The target was elongation factor 1-delta from Chrysomeloidea, possibly a single domain of it, and the binder was a 71-residue minibinder.

Target sequence: MHEINVPAANRQILVQDDDDEDDGVDLFASDSEEETETAAKIREERLAAYAAKKSKKPALIAKSNVIFDVKPWDDETDMKAMEEHVRKIESDGLLWGAAKLVPLAYGIHKLQISCVVEDDKVSIDWLTEQLESIEDYVQSVDIAAFNKI

Starting binder sequence: SPLKEELYDKLLEALENGDPVRAEKLAMDFAERNGFSYQDLKSVFTRIAEENPDLEDEVRIALFFVYFGFN

Computed backbone of the complex, before any changes:
């Protein structure tokens, strides 16, 4: 009822006209037909860029996931400022991730922060020392988790 | 699922730009708004890696951060 039957736009109908001339590639969807041309080209361009980027990666670069527990001096330590100082530590091969505050005791929290490091570029001992050097905020640092990727 | 397709597109853009931290943030915000579980997020990330093998490392990093956010 609705609509006149616009034949050209009828695919809705499971009309009997679904021949399979090129069904070998039927796609529901052709849905993706608009994607077949432009998206494939964009994907090819992205994969070519990936190949160029990959050629710069050392063959044996190993990465590790690390979670640090960073403990403050007391319940009055500004934990937001502490995280800001932590995130200012930068080194080639270091990527900081998400952080959260985890309760330790009444009113005292630790900063639990995640990162990914390239094993050949970032020493965990060095990074721990950098964290410990934030003496106004950081009492101690522990490694809460350490896993190779 | 239309929601997973929407999430896929958002995550793909961030991962293509080499920004797995942003991908994690997008995923966590999306999960909070739409009630996605970790498994729902993991399924989308896994599909991205399957369909875009050049992004596998970025996906693994982002998924590590997502896992941290759920625990």
């Amino acid at each position: 009822m609705h609509e006149i039957n616009v034949p050209a736009a009828n695919r809705q109908i499971l009309v009997q006209d679904d021949d399979d001339e090129d069904d070998g590639v039927d796609l529901f969807a052709s849905d993706s037909e608009e994607e077949t041309e432009t998206a494939a080209k964009i994907r090819e361009e992205r994969l070519a860029a990936y190949a160029a980027k990959k050629s710069k990666k050392p063959a044996l670069i190993a990465k590790s996931n690390v979670i640090f527990d960073v403990k403050p001096w007391d319940d009055e330590t500004d934990m937001k400022a502490m995280e800001e100082h932590v995130r200012k530590i930068e080194s080639d091969g270091l990527l900081w991730g998400a952080a959260k505050l985890v309760p330790l005791a009444y009113g005292i929290h630790k900063l639990q922060i995640s990162c990914v490091v390239e094993d050949d570029k970032v020493s965990i001992d060095w990074l721990t020392e950098q964290l410990e050097s934030i003496e106004d905020y950081v009492q101690s640092v522990d490694i809460a988790a350490f896993n190779k990727i | 699922s239309p929601l997973k397709e929407e999430l896929y597109d958002k995550l793909l853009e961030a991962l293509e730009n080499g920004d797995p931290v942003r991908a994690e943030k997008l995923a966590m915000d999306f999960a909070e708004r739409n009630g996605f579980s970790y498994q729902d997020l993991k399924s989308v990330f896994t599909r991205i890696a399957e369909e875009n093998p050049d992004l596998e490392d970025e996906v693994r990093i982002a998924l590590f951060f997502v896992y941290f956010g759920f625990n």

The structures and the effects of mutations described here were all computed, with each predicted complex judged at its binding interface; none was measured.

Swapping in E24L was predicted to leave the binder a weaker binder of the target. Glu24, in the binder's second helix, had made only a slight contact with the target's Ala98. Leu24 could not be placed with confidence. Exchanging a charged side chain for a nonpolar one might have been expected to suit alanine, but the contacts do not explain why it failed to help. The parent sequence was kept.

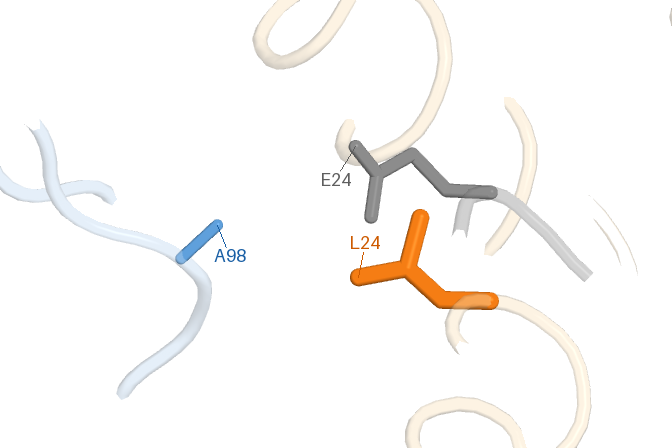
Close-up of E24L near the target's Ala98, with the old side chain in gray, the new one in orange and the target residue in blue. Here and below, any dashes link polar atoms that lie close in one sampled model; the text follows the consensus of the predictions, so the two can differ.

For the binder in complex with the target, E16R was predicted to be an affinity-neutral change. Glu16, in the binder's first helix, had formed a salt bridge with the target's Arg46. Arginine reverses the charge and would face a like charge there, and its position was not confidently predicted. The flat outcome suggests that the original ion pair contributed little to the predicted affinity. The parent sequence again stood.

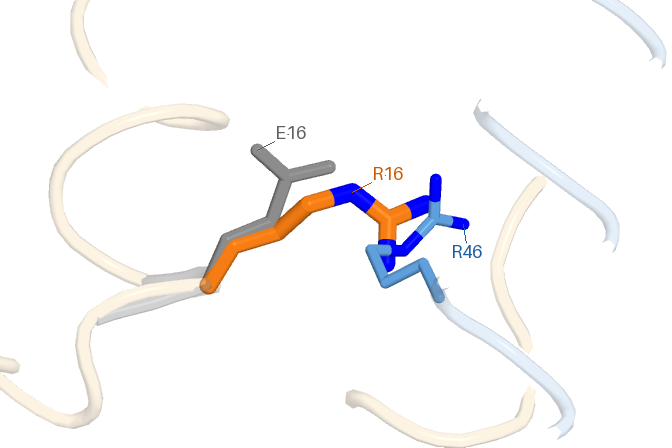
Close-up of E16R laid onto the earlier design's pose, with the target's Arg46.

The predicted grip of the E51D/D54L variant on the target was no tighter or looser than before. Glu51, in the third helix, had no steady contact with the target. Asp54, in the loop that follows, had paired with the target's Arg46 and rested against its Tyr50. Neither replacement was confidently placed. Leucine cannot form a salt bridge, so the Asp54 pairing also appeared dispensable, although the two mutations were not separated. Neither was carried forward.

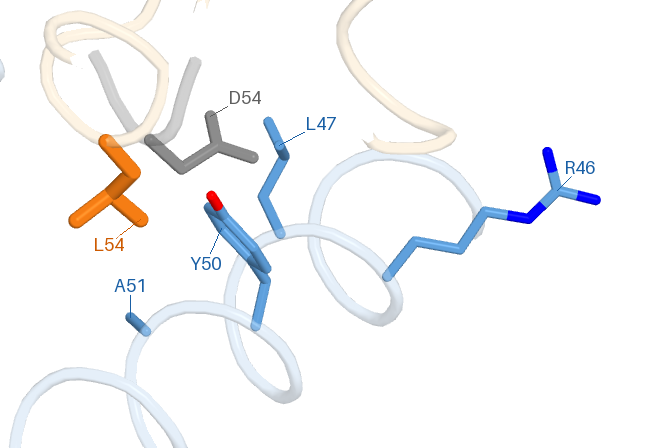
Close-up of D54L from the E51D/D54L design, with the target's Arg46, Leu47, Tyr50 and Ala51.

D57E was expected to render the binder equally potent at binding the target, relative to the parent sequence. Asp57, near the start of the binder's fourth helix, had no steady contact. Glu57 has the same charge on a longer side chain, and it was predicted to touch the target's Lys63 and form a salt bridge with it. The whole pose shifted as well, which may have offset any benefit from the new pairing. The parent sequence was retained, with Asp57.

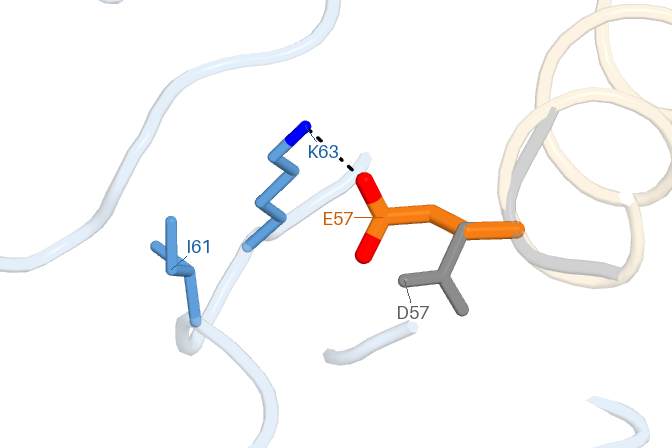
Close-up of D57E, with the old binder laid onto the new pose and the target's Ile61 and Lys63 drawn.

The predicted affinity conferred by D54M equaled that of the parent sequence. Here the loop residue Asp54 was changed alone, again giving up its salt bridge with the target's Arg46 and its contact with Tyr50. Met54 gained only a marginal contact with the target's Lys53, and the pose moved. As with leucine, losing the charge carried no predicted penalty, which suggests that this position is tolerant. The parent sequence did not change.

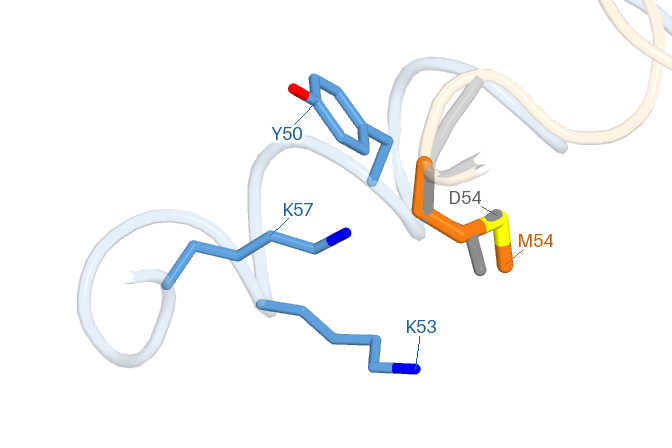
Close-up of D54M, with the old binder laid onto the new pose and the target's Tyr50, Lys53 and Lys57 drawn.

Swapping in F64M was predicted to leave the binder a stronger binder of the target. Phe64, in the fourth helix, had lain against the target's Asn65, Ile67, Ser114 and Val116. In a shifted pose, Met64 touched Asn65 and Ile149 instead, while the binder's Ile61 lost its contact with Val116. Methionine is nonpolar but more flexible than phenylalanine, which may have let it fit the rearranged surface. F64M was adopted into the parent sequence.

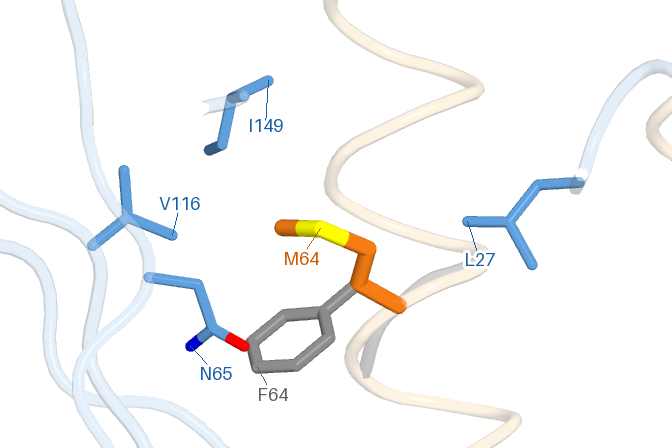
Close-up of F64M, with the old binder laid onto the new pose and the target's Leu27, Asn65, Val116 and Ile149 drawn.

For the binder in complex with the target, F68E was predicted to be an affinity-reducing change. Phe68, toward the end of the fourth helix, contacted the target's Ile67, Ala98, Ala99, Lys100, Gln112 and Ser114, and its backbone hydrogen-bonded to Lys100. Glu68 had no reliable predicted placement. Lys100 offers an opposite charge, but a charged side chain probably suits the nonpolar part of this site poorly. Phe68 was kept.

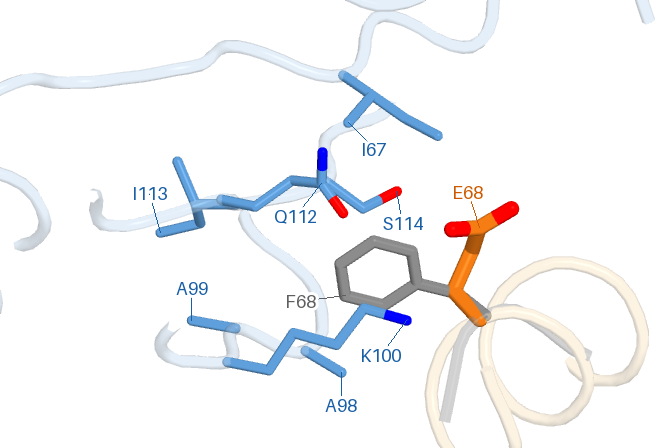
Close-up of F68E laid onto the earlier design's pose, with the target's Ile67, Ala98, Ala99, Lys100, Gln112, Ile113 and Ser114.

The predicted grip of the R47E/D57E variant on the target was tighter than before. Residue 47, in the third helix, had no steady target contact as either arginine or glutamate. Asp57 had made a slight contact with the target's Leu60, whereas Glu57 contacted Lys63 and formed a salt bridge with it. Opposite charges plausibly favored that pairing, but D57E alone had been neutral before F64M was present, and R47E was never isolated. The gain therefore belongs to the pair, and both mutations were carried forward.

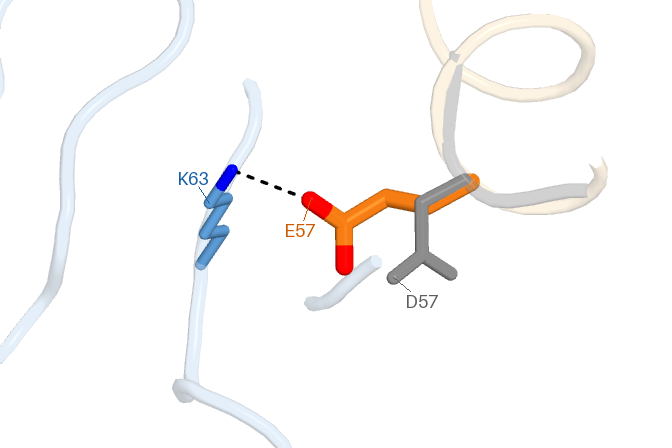
Close-up of D57E from the R47E/D57E design, with the old binder laid onto the new pose and the target's Lys63 drawn.

F68Y was expected to render the binder far less potent at binding the target, relative to the parent sequence. Phe68 still lay against the target's Ile67, Ala98, Ala99, Lys100 and Gln112, with its backbone hydrogen bond to Lys100. Tyrosine keeps the aromatic ring but adds a polar hydroxyl, and its placement was uncertain. That added group may be poorly accommodated, so aromaticity alone did not appear to be enough. The parent sequence retained phenylalanine.

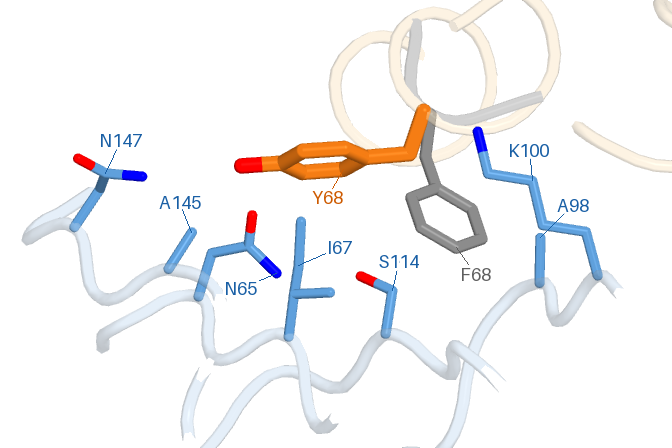
Close-up of F68Y laid onto the earlier design's pose, with the target's Asn65, Ile67, Ala98, Lys100, Ser114, Ala145 and Asn147.

The predicted affinity conferred by N71L trailed that of the parent sequence. Asn71, the binder's last residue, made a hydrogen bond to the target's Lys100 through its backbone. With leucine the pose shifted, that bond was no longer seen, and only a faint contact with Lys100 remained. A nonpolar side chain offers little to a charged lysine, which may have contributed. Asn71 was kept.

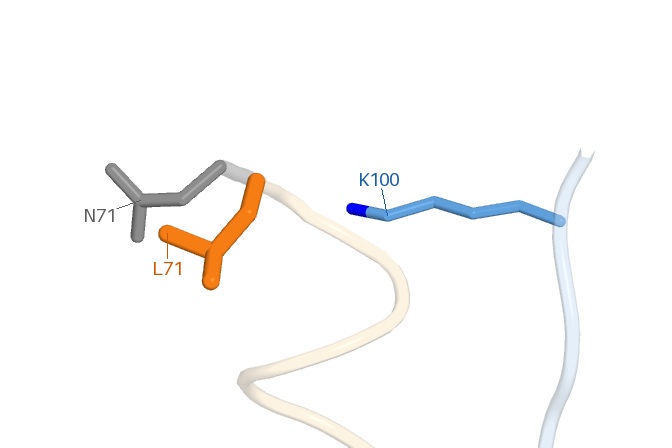
Close-up of N71L, with the target's Lys100.

Swapping in G69L was predicted to leave the binder a far stronger binder of the target. Gly69, near the end of the fourth helix, has no side chain and had made no steady contact. Leu69 reached the target's Ala98, although the pose shifted and the binder's Phe65 lost its contact with Leu95. The likely benefit was new nonpolar contact where there had been none. G69L joined F64M, R47E and D57E in the parent sequence.

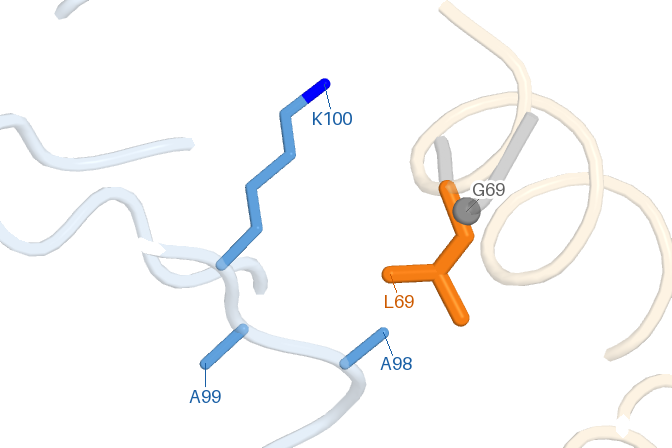
Close-up of G69L, with the old binder laid onto the new pose and the target's Ala98, Ala99 and Lys100 drawn.

For the binder in complex with the target, F68G was predicted to be a strongly affinity-reducing change. Phe68 was again in contact with the target's Ile67, Ala98, Ala99, Lys100, Gln112 and Ser114, and its backbone bonded to Lys100. Glycine removes the side chain entirely, and the residue was not confidently placed. The loss of so much nonpolar contact probably accounts for the result. The parent sequence was unchanged.

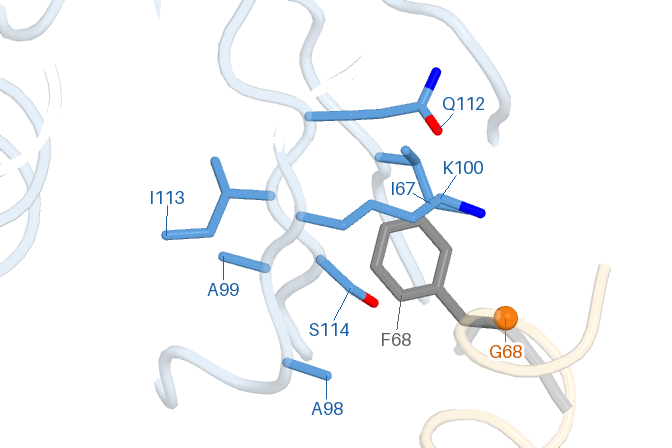
Close-up of F68G laid onto the earlier design's pose, with the target's Ile67, Ala98, Ala99, Lys100, Gln112, Ile113 and Ser114.

The predicted grip of the E50Q/L69A variant on the target was far looser than before. Residue 50, in the third helix, had no steady contact before or after the change. Leu69 had touched the target's Ala98, but the shorter Ala69 did not, and the pose shifted. Lost nonpolar contact at position 69 is a plausible cause, though the paired mutations leave it unproven. Neither was adopted.

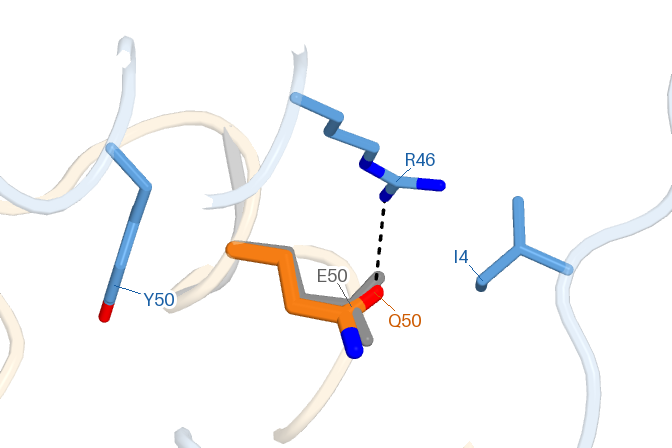
Close-up of E50Q from the E50Q/L69A design, with the old binder laid onto the new pose and the target's Ile4, Arg46 and Tyr50 drawn.

P20M was expected to render the binder less potent at binding the target, relative to the parent sequence. Pro20, at the second helix, made a slight contact with the target's Leu95, and Met20 did no more. The pose shifted, and the binder's Phe65 even regained contact with Leu95. The listed contacts therefore do not account for the decline. Pro20 remained in place.

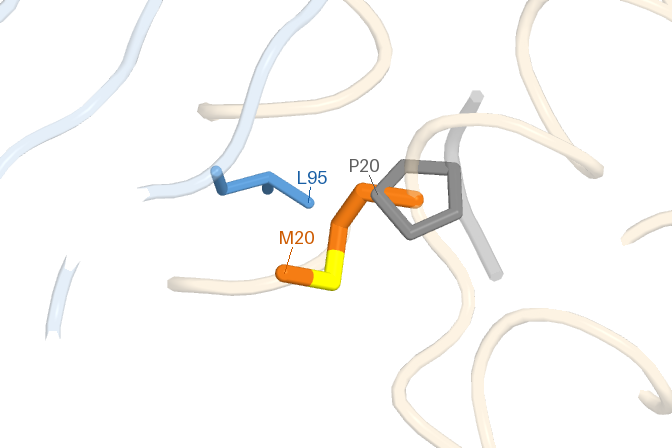
Close-up of P20M, with the target's Leu95.

The predicted affinity conferred by F65V trailed far behind that of the parent sequence. Phe65, in the fourth helix, lay against the target's Gly97, Ser114 and Val116. Val65 is also nonpolar, but it is smaller and lacks the aromatic ring, and it could not be confidently positioned. Its reduced size probably left this surface less well covered. Phe65 was retained.

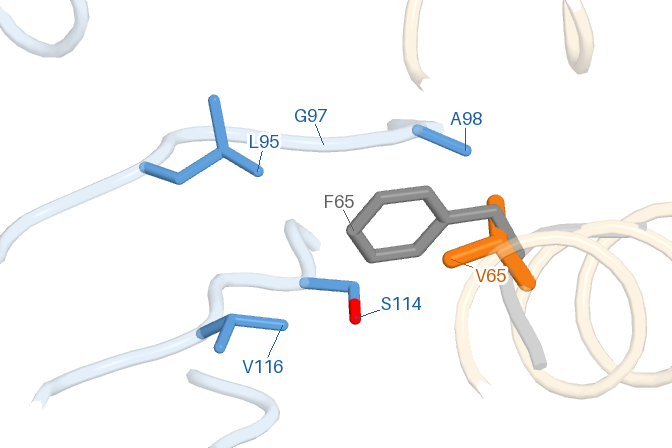
Close-up of F65V laid onto the earlier design's pose, with the target's Leu95, Gly97, Ala98, Ser114 and Val116.

Swapping in Y38R was predicted to leave the binder a weaker binder of the target. Tyr38, in the third helix, had no steady contact with the target, and neither did Arg38. The pose shifted, but no change in direct contact explains the loss. The parent sequence kept its tyrosine.

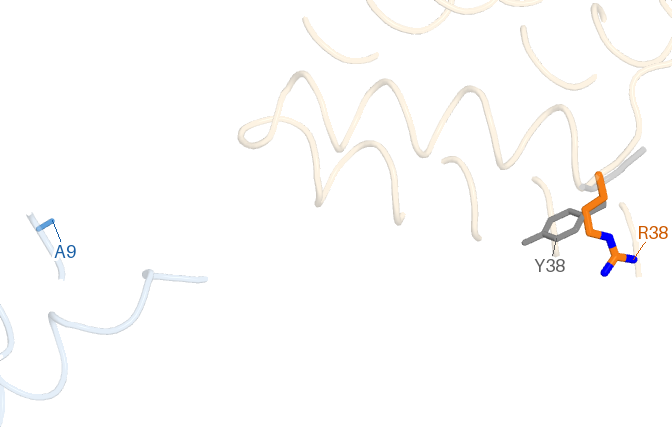
Close-up of Y38R, with the target's Ala9.

For the binder in complex with the target, E50D/V59T was predicted to be an affinity-neutral change. Residue 50 in the third helix and residue 59 in the fourth both lacked steady target contacts before and after mutation. The pose shifted, and the binder's Phe65 regained contact with the target's Leu95, without any predicted net benefit. The parent sequence was left as it was.

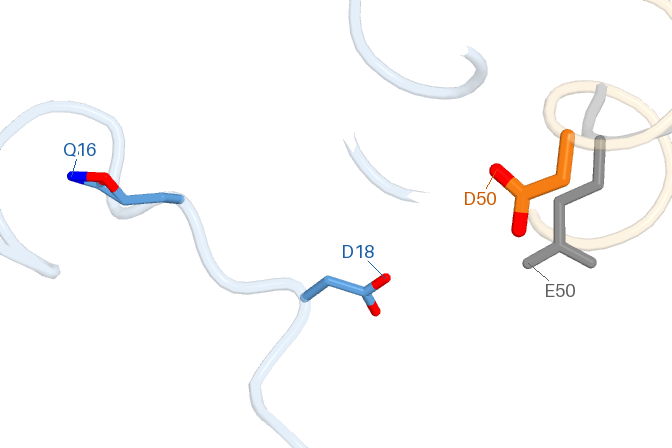
Close-up of E50D from the E50D/V59T design, with the target's Gln16 and Asp18.

The predicted grip of the E57P/I61E variant on the target was far looser than before. In the fourth helix, Glu57 had formed a salt bridge with the target's Lys63, and Ile61 had rested against Val116. Neither Pro57 nor Glu61 was confidently placed. Proline cannot pair with lysine, and a charged glutamate is a poor match for valine, so both changes may have contributed; their separate effects are unknown. Both were rejected.

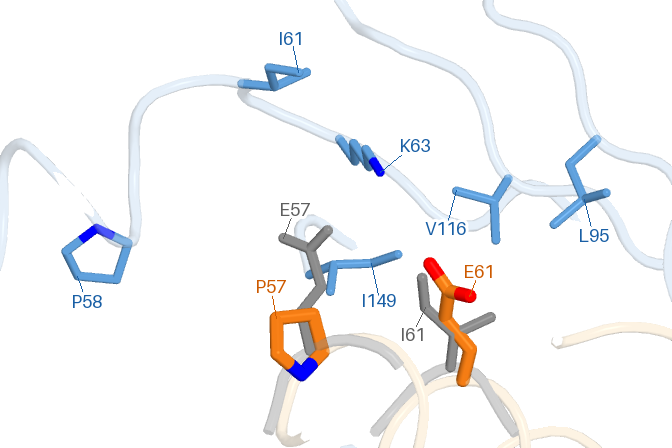
Close-up of I61E and E57P laid onto the earlier design's pose, with the target's Pro58, Ile61, Lys63, Leu95, Val116 and Ile149.

The best-ranked design carried R47E, D57E, F64M and G69L, and its predicted affinity was far above that of the starting binder.

Final binder sequence: SPLKEELYDKLLEALENGDPVRAEKLAMDFAERNGFSYQDLKSVFTEIAEENPDLEEEVRIALMFVYFLFN

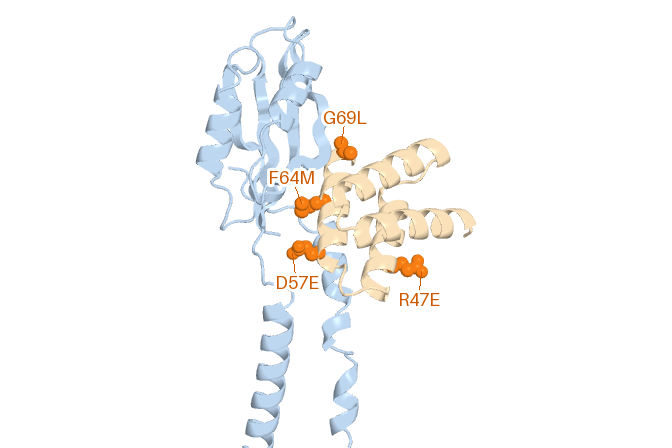
The whole final complex, with the target in pale blue, the binder in pale orange and the side chains that differ from the start shown as orange spheres.

The predictions favor a binder whose fourth helix covers a largely nonpolar strand surface on the target. Phe68 is the clearest requirement: glutamate, tyrosine and glycine all lost predicted affinity there, so the site appears to want an unmodified phenylalanine rather than charge, an added hydroxyl or an empty space. Phe65 also appears to need its size against Gly97, Ser114 and Val116, since valine fared far worse. Position 64 favored flexible, nonpolar methionine over phenylalanine. Position 69 favored leucine over glycine, and the poor result with alanine agrees, although E50Q accompanied it.

At the edges of this surface, Glu57 is well suited to Lys63 by charge, but its benefit is uncertain because D57E was neutral alone and favorable only alongside R47E. Nonpolar Ile61 suits Val116, though its replacement was tested only together with E57P. Asn71 is best kept for its backbone hydrogen bond to Lys100. By contrast, the salt bridges from Glu16 and Asp54 to Arg46 appeared expendable. Val21 against Leu95, Arg60 against Ile149 and Leu63 against Ile13 complete the predicted interface but were never varied. Glu56 sits near the like-charged Asp19, an untested spot where a neutral or positive residue might fit better. Changes away from the interface also call for caution, as Y38R lowered the predicted affinity without altering any listed contact.